# A nanobody against glycine cleavage system H protein

The starting design is a 121-residue nanobody whose three binding loops, CDR1, CDR2 and CDR3, all meet the target, glycine cleavage system H protein.

Target sequence: MSIPTDRTYSETHEWLKVEGDVLTIGLTSYAVDQLTDVTFAEMQPVGTEIGAGDSIGEVESVKTSSDVYSPVGGEIIEVNDEVESSPEILNSDPFEAGWLVKIKISDQGSLGDAMDAEAYSASIA

Starting nanobody: EVQLVESGGGLVQAGGFLRLSCELRGSSFPINNMAWFRQAPGKEREFVAGMSSKIKYAEFVKGRFTISRDNAKSTVYLQMSSLKPEDTAIYFCARALFGFIFDDPDSYHYWGRGTQVTVSS

The predicted pose of the binder on its target:
Amino acid sequence: MSIPTDRTYSETHEWLKVEGDVLTIGLTSYAVDQLTDVTFAEMQPVGTEIGAGDSIGEVESVKTSSDVYSPVGGEIIEVNDEVESSPEILNSDPFEAGWLVKIKISDQGSLGDAMDAEAYSASIA
Amino acid sequence: EVQLVESGGGLVQAGGFLRLSCELRGSSFPINNMAWFRQAPGKEREFVAGMSSKIKYAEFVKGRFTISRDNAKSTVYLQMSSLKPEDTAIYFCARALFGFIFDDPDSYHYWGRGTQVTVSS
Repeated sequence: MSIPTDRTYSETHEWLKVEGDVLTIGLTSYAVDQLTDVTFAEMQPVGTEIGAGDSIGEVESVKTSSDVYSPVGGEIIEVNDEVESSPEILNSDPFEAGWLVKIKISDQGSLGDAMDAEAYSASIA
Repeated sequence: EVQLVESGGGLVQAGGFLRLSCELRGSSFPINNMAWFRQAPGKEREFVAGMSSKIKYAEFVKGRFTISRDNAKSTVYLQMSSLKPEDTAIYFCARALFGFIFDDPDSYHYWGRGTQVTVSS
């Protein structure tokens, strides 16, 4: 799967899709490949206030784990329950069904420094 | 390009304290997934403290050292107190981007050059 062009990307391999004042965050296929088979995912609950740069949750495989980070501050307003019940969705469909949280933005943080798809593709080549 | 720059090392008497700093340069994203390791002459690099959304300390450190960060300065700190001669080592800062094990140095993507800490008796 090529890198979607309708969103931006962080250096810690989150994809970032902004629609109005809401940011949707997920993990790129590159990030998920670093874990191999994802066995566990847990996001912070709806209503959690986060600061720019804070972890919104974690994902794990048998050997490794990683936090998922947000470039923005705000409130988590949606969490993808399908990923928590079936973490393997991250392996099969990280860019669509594998979305993780939606955040109502109150602090833009480092969002303006995120890479477009071409820059991100170059960074992982 | 991404660089980690340690500072704050030096010579200190046993029982003293130091604060090490590690600045992340070449990135505008918040500092995260950071760790301190140390290496004494003739020994392997060993984990000291790590920070992501969680904090982990090596057993030998618990109670004496504190890891913290300042996102505005892109800097992670190691506050060391009650220093002992066996804490003498080069202290290295490390950063992981994704998928790591706190105390496994091979899981980290970037390393600083280190800062020397020498504790005299």

CDR1 stretches across the target's Glu11, Gly53, Tyr69 and Asp113. CDR2 makes polar contacts with the target's Glu58 and Asp67. CDR3 lies along the target's Thr64 to Ser66 and sets a phenylalanine against a largely nonpolar patch beside them.

All structures and binding effects here come from evaluating computer-built complexes, not from measurement. Every swap is made in the nanobody, and each step is compared with the working design, the best so far. Numbering is sequential along each chain, without an antibody scheme.

## 1. Positions 30, 33 and 95

The first step puts threonine in place of Pro30, leucine in place of Asn33 and histidine in place of Arg95. On the target, the proline rests on Gly53, the asparagine hydrogen-bonds to Tyr69 and the arginine forms a salt bridge with Glu11.

Predicted affinity falls sharply, and no reliable pose emerges. Leucine's side chain cannot hydrogen-bond, and histidine is shorter than arginine and usually uncharged, so lost polar pairings are a plausible cause.

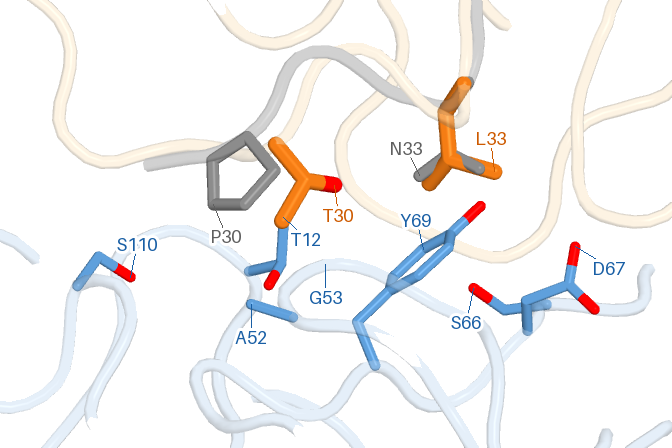
Thr30 and Leu33, overlaid on the starting pose near the target's Gly53 and Tyr69, with old side chains gray, new ones orange and target residues blue. The close-ups each come from a single predicted structure, whose polar contacts are dashed; a bond that most other predictions lack is treated as absent in the text.

## 2. Positions 33 and 99

Arginine goes in place of both Asn33, the partner of the target's Tyr69, and Gly99, whose backbone hydrogen-bonds to the target's Ser66.

The pair is predicted to be strongly deleterious, leaving the binding mode uncertain. Although the target is acidic, these close-fitting sites may lack room for long cationic side chains.

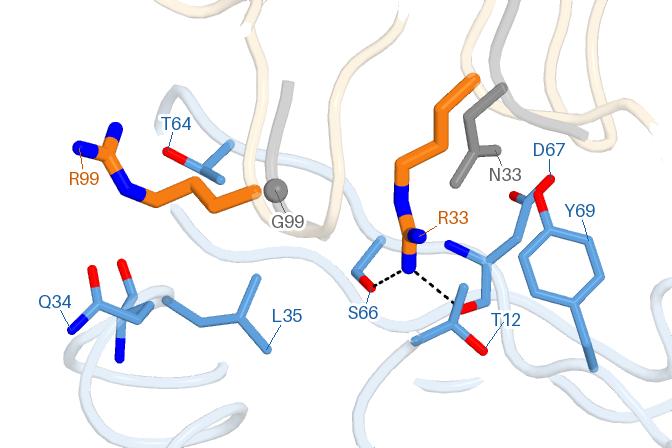
Arg33 and Arg99 with the target's Leu35, Ser66 and Tyr69.

## 3. Positions 95 and 98

This step tries lysine in place of Arg95, which pairs with the target's Glu11, and leucine in place of Phe98, which lies against the target's Leu27, Ala31, Leu35 and Ser66.

The variant ranks far lower and has no dependable pose. Both swaps are conservative, which suggests that arginine's reach, the ring's breadth, or both matter beyond simple charge and hydrophobicity.

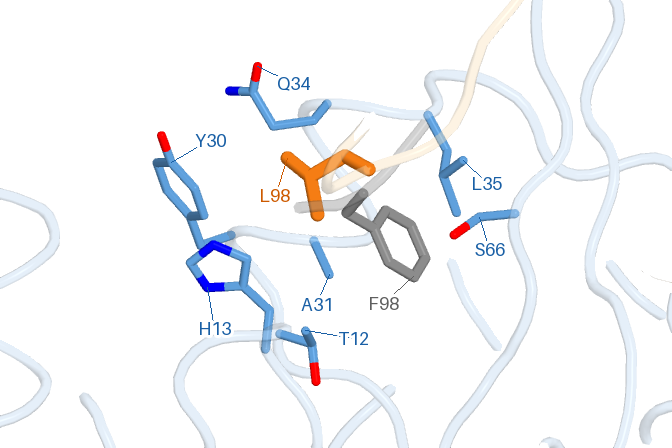
Leucine in place of Phe98, beside the target's His13, Ala31 and Leu35.

## 4. Positions 32 and 100

Here isoleucine stands in place of Asn32, which touches the target's Tyr69, and asparagine in place of Phe100, which shares a backbone hydrogen bond with the target's Ser65.

By the model, this variant is less likely to bind. Ile32 keeps the tyrosine contact, while Asn100 retains the backbone bond and leans on the target's Ser65 and Ser66. Phe98 shifts from the target's Leu27 toward His13. So much is preserved that the contacts offer no clear explanation.

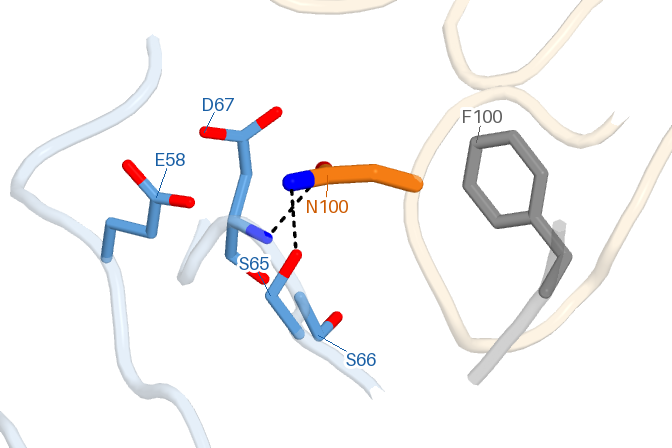
Asn100 near the target's Ser65 and Ser66, with the earlier binder overlaid.

## 5. Positions 27, 32 and 99

The swaps are tyrosine in place of Ser27 and isoleucine in place of both Asn32 and Gly99. The old residues meet the target's Glu11, Tyr69 and Ser66, respectively.

Together they are predicted to diminish binding greatly, and the model cannot place the nanobody with confidence. Ile32 was compatible with a pose in step 4, so suspicion falls more on the added bulk at 27 or 99.

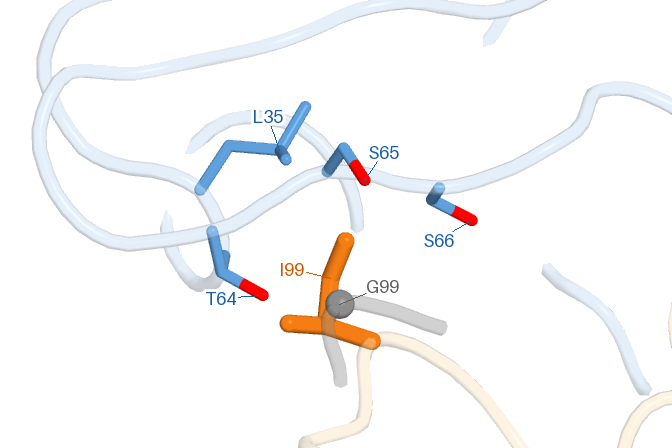
Isoleucine in place of Gly99, near the target's Leu35, Thr64 and Ser66.

## 6. Positions 28, 30 and 53

Next come arginine in place of Ser28, threonine in place of Pro30 and glutamate in place of Ser53. The serines hydrogen-bond to the target's Asp113 and Asp67, respectively, and the proline touches its Gly53.

The design ranks much lower, with no trustworthy pose. One possible cause is repulsion between the new glutamate and the target's Asp67 and Glu58.

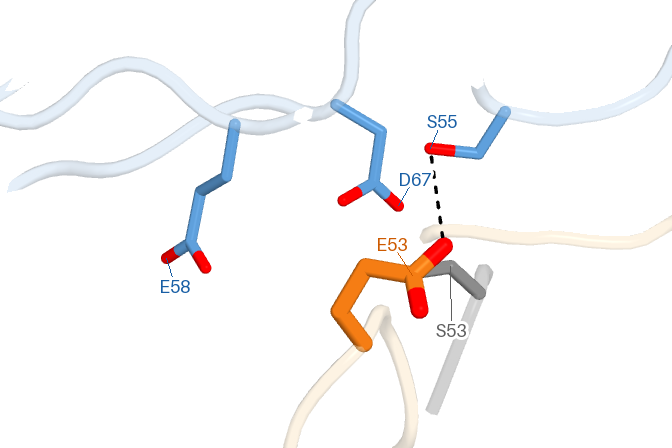
Glutamate in place of Ser53, with the target's Ser55, Glu58 and Asp67.

## 7. Positions 28, 52 and 100

This step sets asparagine in place of Ser28, tyrosine in place of Ser52 and proline in place of Phe100. The originals hydrogen-bond to the target's Asp113, Asp67 and Ser65, the last through the backbone.

A steep fall in predicted affinity follows, and the pose is unresolved. Tyrosine may be too large for the serine's site, while proline lacks a backbone NH and could distort CDR3.

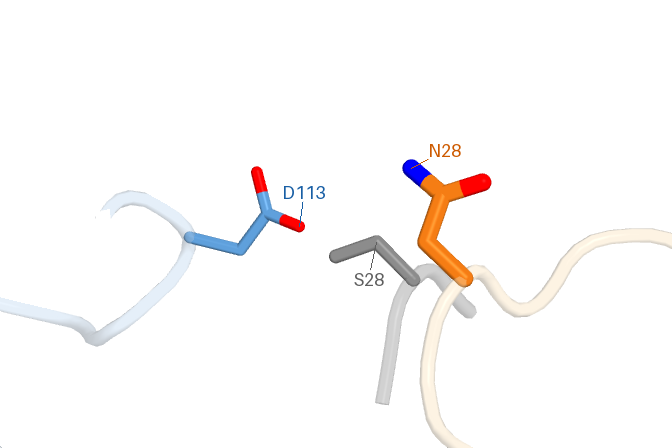
Asparagine in place of Ser28, beside the target's Asp113.

## 8. Positions 32, 52 and 53

The variant carries arginine in place of Asn32, glycine in place of Ser52 and valine in place of Ser53. The asparagine sits against the target's Tyr69, and both serines hydrogen-bond to its Asp67.

Binding is far less likely, by the model, and no convincing complex forms. Removing the hydroxyls probably deprives the aspartate of partners, though the arginine may contribute too.

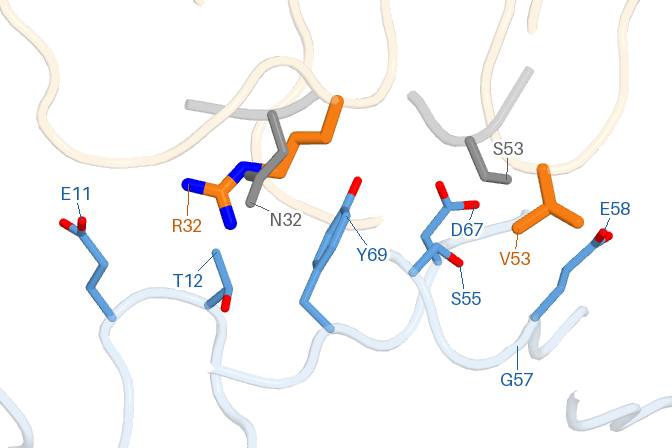
Val53 and Arg32 with the target's Glu58, Asp67 and Tyr69.

## 9. Positions 33, 53 and 99

Isoleucine goes in place of Asn33, and arginine in place of Ser53 and Gly99. These positions hydrogen-bond to the target's Tyr69, Asp67 and Ser66, respectively.

The combination is predicted to be highly deleterious and yields no firm pose. Arginine could in principle pair with an aspartate, but its length may not suit a spacing that fits serine. The other swaps could equally be responsible.

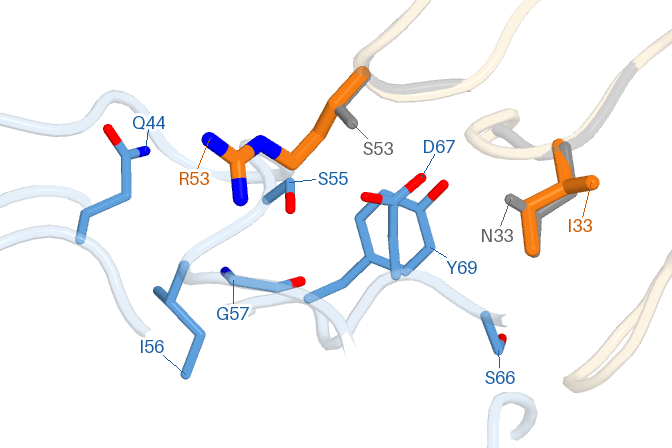
Arg53 and Ile33, overlaid on the starting pose near the target's Ser55, Asp67 and Tyr69.

## 10. Positions 28, 30, 32 and 99

This step introduces phenylalanine in place of Ser28, tyrosine in place of Pro30, valine in place of Asn32 and alanine in place of Gly99. The old residues contact the target's Asp113, Gly53, Tyr69 and Ser66, in that order.

The set is predicted to boost binding and becomes the working design. Tyr30 spreads over the target's Ala52, Gly53 and Ser110. Ala99 keeps the backbone bond and adds contact with the target's Gln34 and Leu35. Phe28 rests on the target's Asp113 without the serine's hydrogen bond, Val32 stays on its Tyr69, and Phe29 now reaches its Pro71. Broader packing probably helps, although no single swap can be credited.

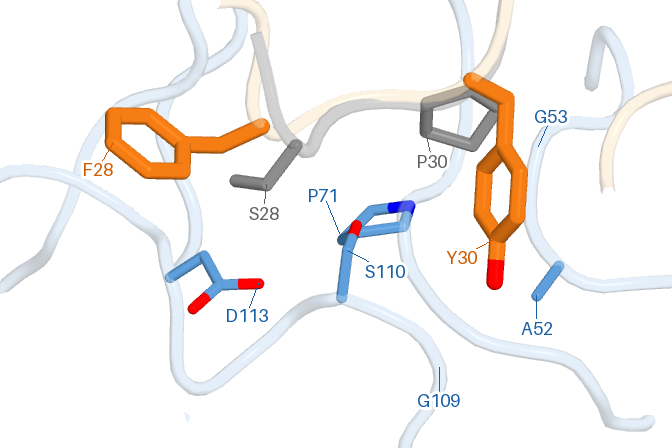
Tyr30 and Phe28 with the target's Ala52, Gly53, Ser110 and Asp113.

## 11. Positions 27, 29, 32 and 98

The swaps are valine in place of Ser27, isoleucine in place of Val32, and leucine in place of Phe29 and Phe98. On the target, Ser27 hydrogen-bonds to Glu11, Val32 touches Tyr69, Phe29 covers Ser10, Glu11 and Pro71, and Phe98 occupies the Leu35 patch.

Predicted affinity drops a long way, with no settled pose. Leu98 recurs from step 3, hinting that the patch needs the ring, but the lost Ser27 hydroxyl is another candidate.

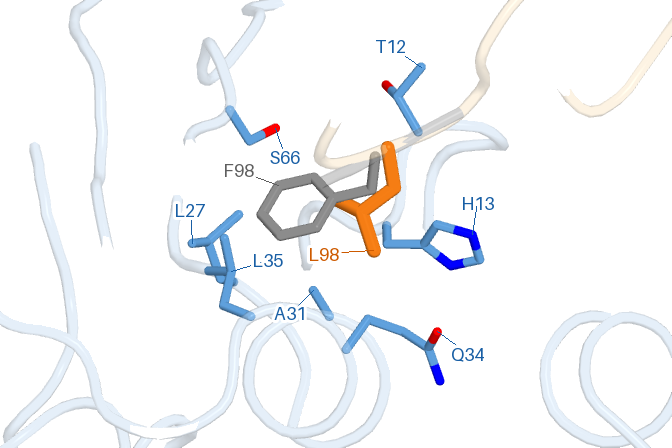
Leucine in place of Phe98, among the target's Leu27, Ala31 and Leu35.

## 12. Positions 30, 32 and 99

Here the nanobody takes asparagine in place of Tyr30, tryptophan in place of Val32 and leucine in place of Ala99. The outgoing residues lie against the target's Ala52 to Gly53 loop, Tyr69 and Leu35, respectively.

This variant ranks far below the working design and cannot be placed reliably. It may sacrifice aromatic coverage at 30 while overfilling the other sites.

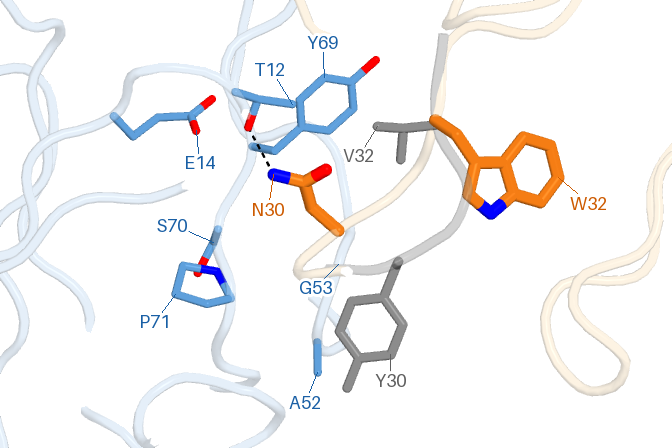
Asn30 and Trp32 near the target's Ala52, Gly53 and Tyr69.

## 13. Positions 29, 31 and 100

This step puts glycine in place of Phe29, valine in place of Ile31 and methionine in place of Phe100. Phe29 touches the target's Ser10, Glu11 and Pro71, Ile31 has no steady partner, and Phe100 bonds through its backbone to the target's Ser65.

The change is predicted to be beneficial, and all three swaps are carried forward. Gly29 only grazes the target's Glu11, Met100 only brushes its Ser65, Val31 remains without a steady contact, and Ala99 loses the target's Gln34. These losses do not explain the gain. Perhaps CDR1 settles better, since Tyr30 now hydrogen-bonds to the backbone of the target's Pro71 and Ser110.

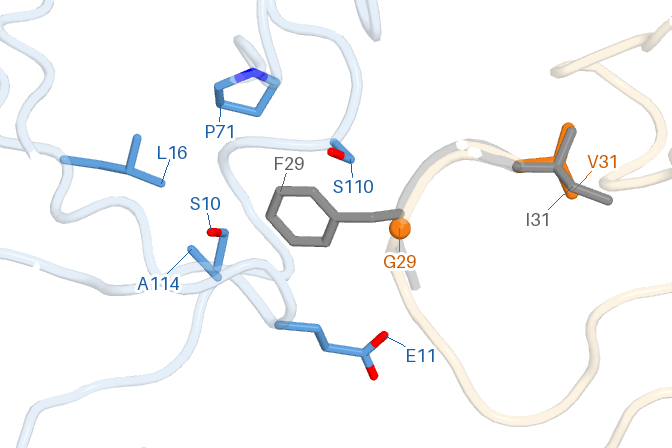
Gly29 and Val31 with the target's Ser10, Glu11 and Pro71.

## 14. Positions 28, 32 and 98

Leucine goes in place of Phe28, threonine in place of Val32 and glycine in place of Phe98. On the target, Phe28 now touches Glu11, Asp113 and Ala114, Val32 meets Tyr69, and Phe98's patch includes His13 and Gln34.

The model finds binding much less likely and offers no credible pose. Deleting the side chain at 98 would empty a broad contact site, making it the leading suspect.

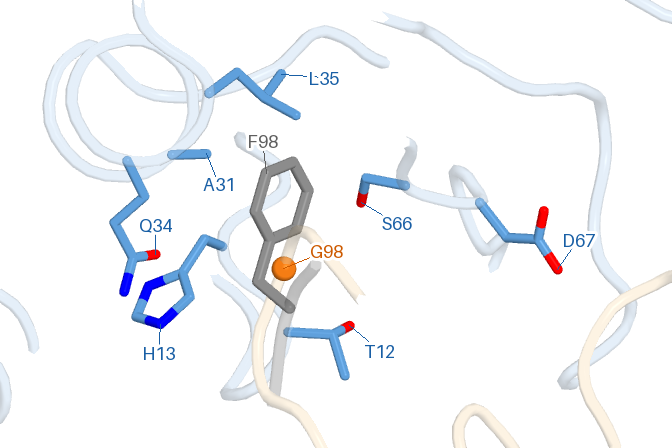
Glycine in place of Phe98, by the target's His13, Ala31, Gln34 and Leu35.

## 15. Positions 26, 32, 53 and 95

The step tries tyrosine in place of Gly26 and Arg95, serine in place of Val32, and threonine in place of Ser53. The glycine skims the target's Glu11 and the arginine pairs with it, while Val32 meets the target's Tyr69 and Ser53 its Asp67.

The swaps are predicted to diminish binding severely, and the pose becomes uncertain. Threonine keeps a hydroxyl, but tyrosine cannot form the salt bridge, which may account for part of the loss.

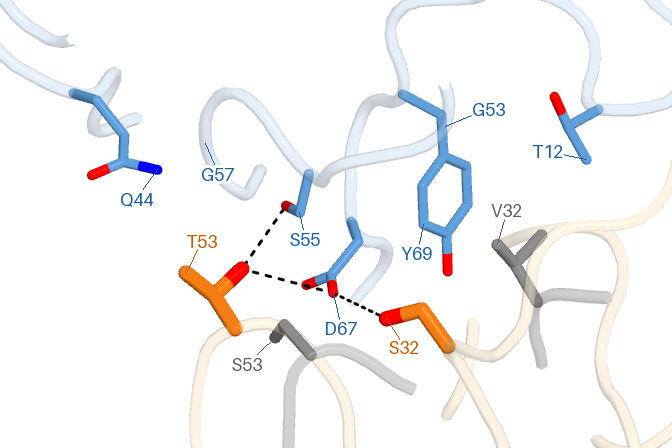
Thr53 and Ser32 near the target's Ser55, Asp67 and Tyr69.

## 16. Positions 28, 30, 99 and 100

Starting residues return: serine in place of Phe28, proline in place of Tyr30, glycine in place of Ala99 and phenylalanine in place of Met100. On the target, the outgoing residues touch the Asp113 region, the loops bearing Gly53, Pro71 and Ser110, Thr64 and Ser66, and, faintly, Ser65.

Predicted affinity falls. Ser28 touches only the target's Asp113, Pro30 only its Gly53, and Gly99 loses its Thr64. Phe98 leaves the target's His13, and a salt bridge between framework Arg69 and the target's Asp54 disappears. Phe100 recovers its backbone bond, apparently too little to offset the shrunken interface.

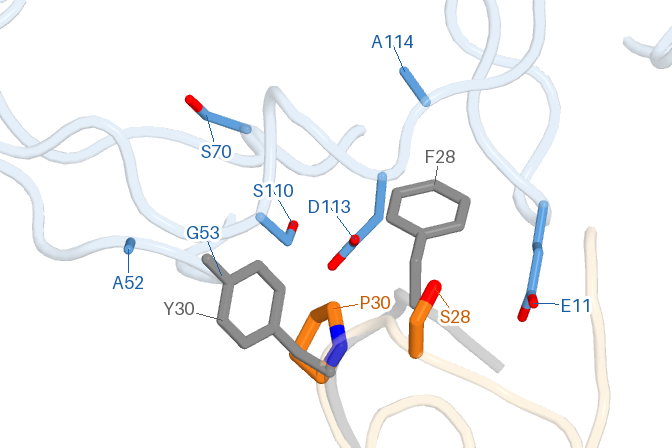
Pro30 and Ser28 with the target's Ala52, Gly53, Ser110 and Asp113.

## 17. Positions 28 and 101

This step pairs serine in place of Phe28 with aspartate in place of Ile101. The phenylalanine lies on the target's Glu11, Asp113 and Ala114, and the isoleucine scarcely reaches its Thr64.

The variant ranks higher and becomes the working design. Ser28 still touches the target's Asp113, while Asp101 has no lasting partner. The contacts do not account for the gain, but the ring at 28 appears dispensable, so its removal is unlikely to explain step 16 alone.

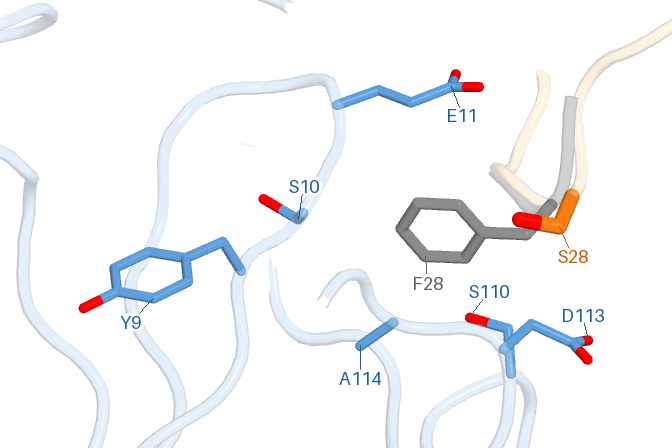
Serine in place of Phe28, near the target's Glu11, Asp113 and Ala114.

## 18. Positions 30 and 99

The swaps are proline in place of Tyr30 and glycine in place of Ala99. Tyr30 covers the target's Ala52, Gly53, Pro71 and Ser110, hydrogen-bonding to the last two. Ala99 touches the target's Thr64 and bonds through its backbone to Ser66.

The pair is predicted to be strongly deleterious. Pro30 retains only the contact with the target's Gly53, and Gly99 only the backbone bond. Tyrosine's wider footprint suggests it matters more, but this step does not separate the two.

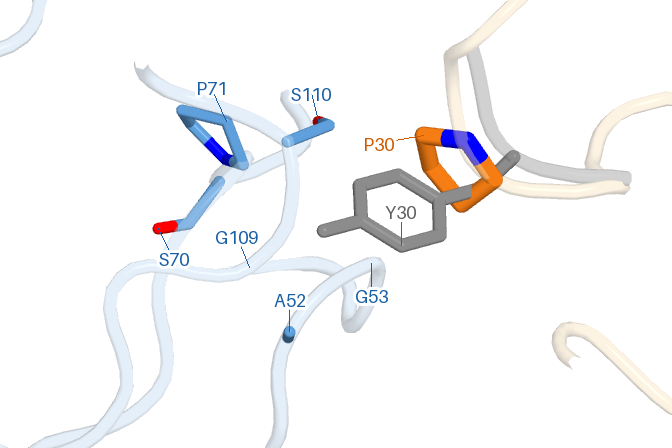
Proline in place of Tyr30, with the target's Gly53, Pro71 and Ser110.

## What the target wants

The best design comes from step 17. It ranks far above the start, with a confidently predicted interface, and differs from it by Gly29, Tyr30, Val31, Val32, Ala99, Met100 and Asp101.

Final nanobody: EVQLVESGGGLVQAGGFLRLSCELRGSSGYVVNMAWFRQAPGKEREFVAGMSSKIKYAEFVKGRFTISRDNAKSTVYLQMSSLKPEDTAIYFCARALFAMDFDDPDSYHYWGRGTQVTVSS

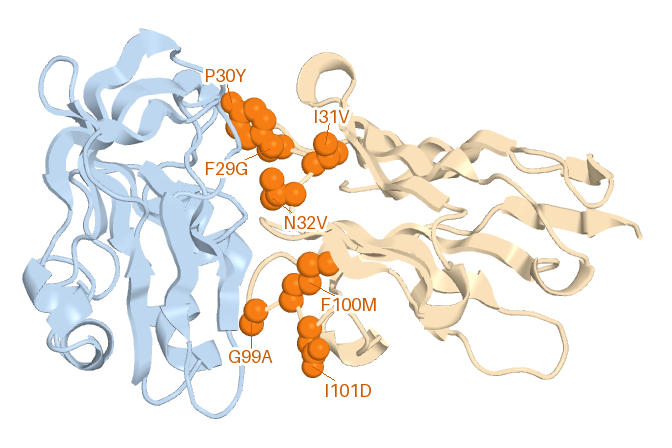
The whole final complex, with the target pale blue, the nanobody pale orange and side chains that differ from the start as orange spheres.

Because the swaps come in groups, preferences at single positions are inferences. The predictions favor two aromatic anchors: Phe98 on the target's patch around Leu27, Ala31 and Leu35, and Tyr30, whose ring and hydroxyl bridge the target's Gly53, Pro71 and Ser110 loops. They also favor compact nonpolar residues, with Val32 against the target's Tyr69 and Ala99 beside its Thr64 and Ser66.

The preferred designs keep the original polar network. Ser27 and Arg95 meet the target's Glu11, Asn33 its Tyr69, Ser52 and Ser53 its Asp67, and Lys54 its Glu58. Framework Arg69 adds a salt bridge to the target's Asp54, though neither it nor Lys54 is ever varied. Positions 28, 29, 100 and 101 seem not to need their large hydrophobic side chains.

The predictions argue against shrinking the aromatic anchors, putting anything bulkier than alanine at 99, or replacing Asn33, Arg95 or the CDR2 serines. Every variant that adds an arginine ranks far lower, so even on this acidic surface, fit appears to count for more than extra positive charge.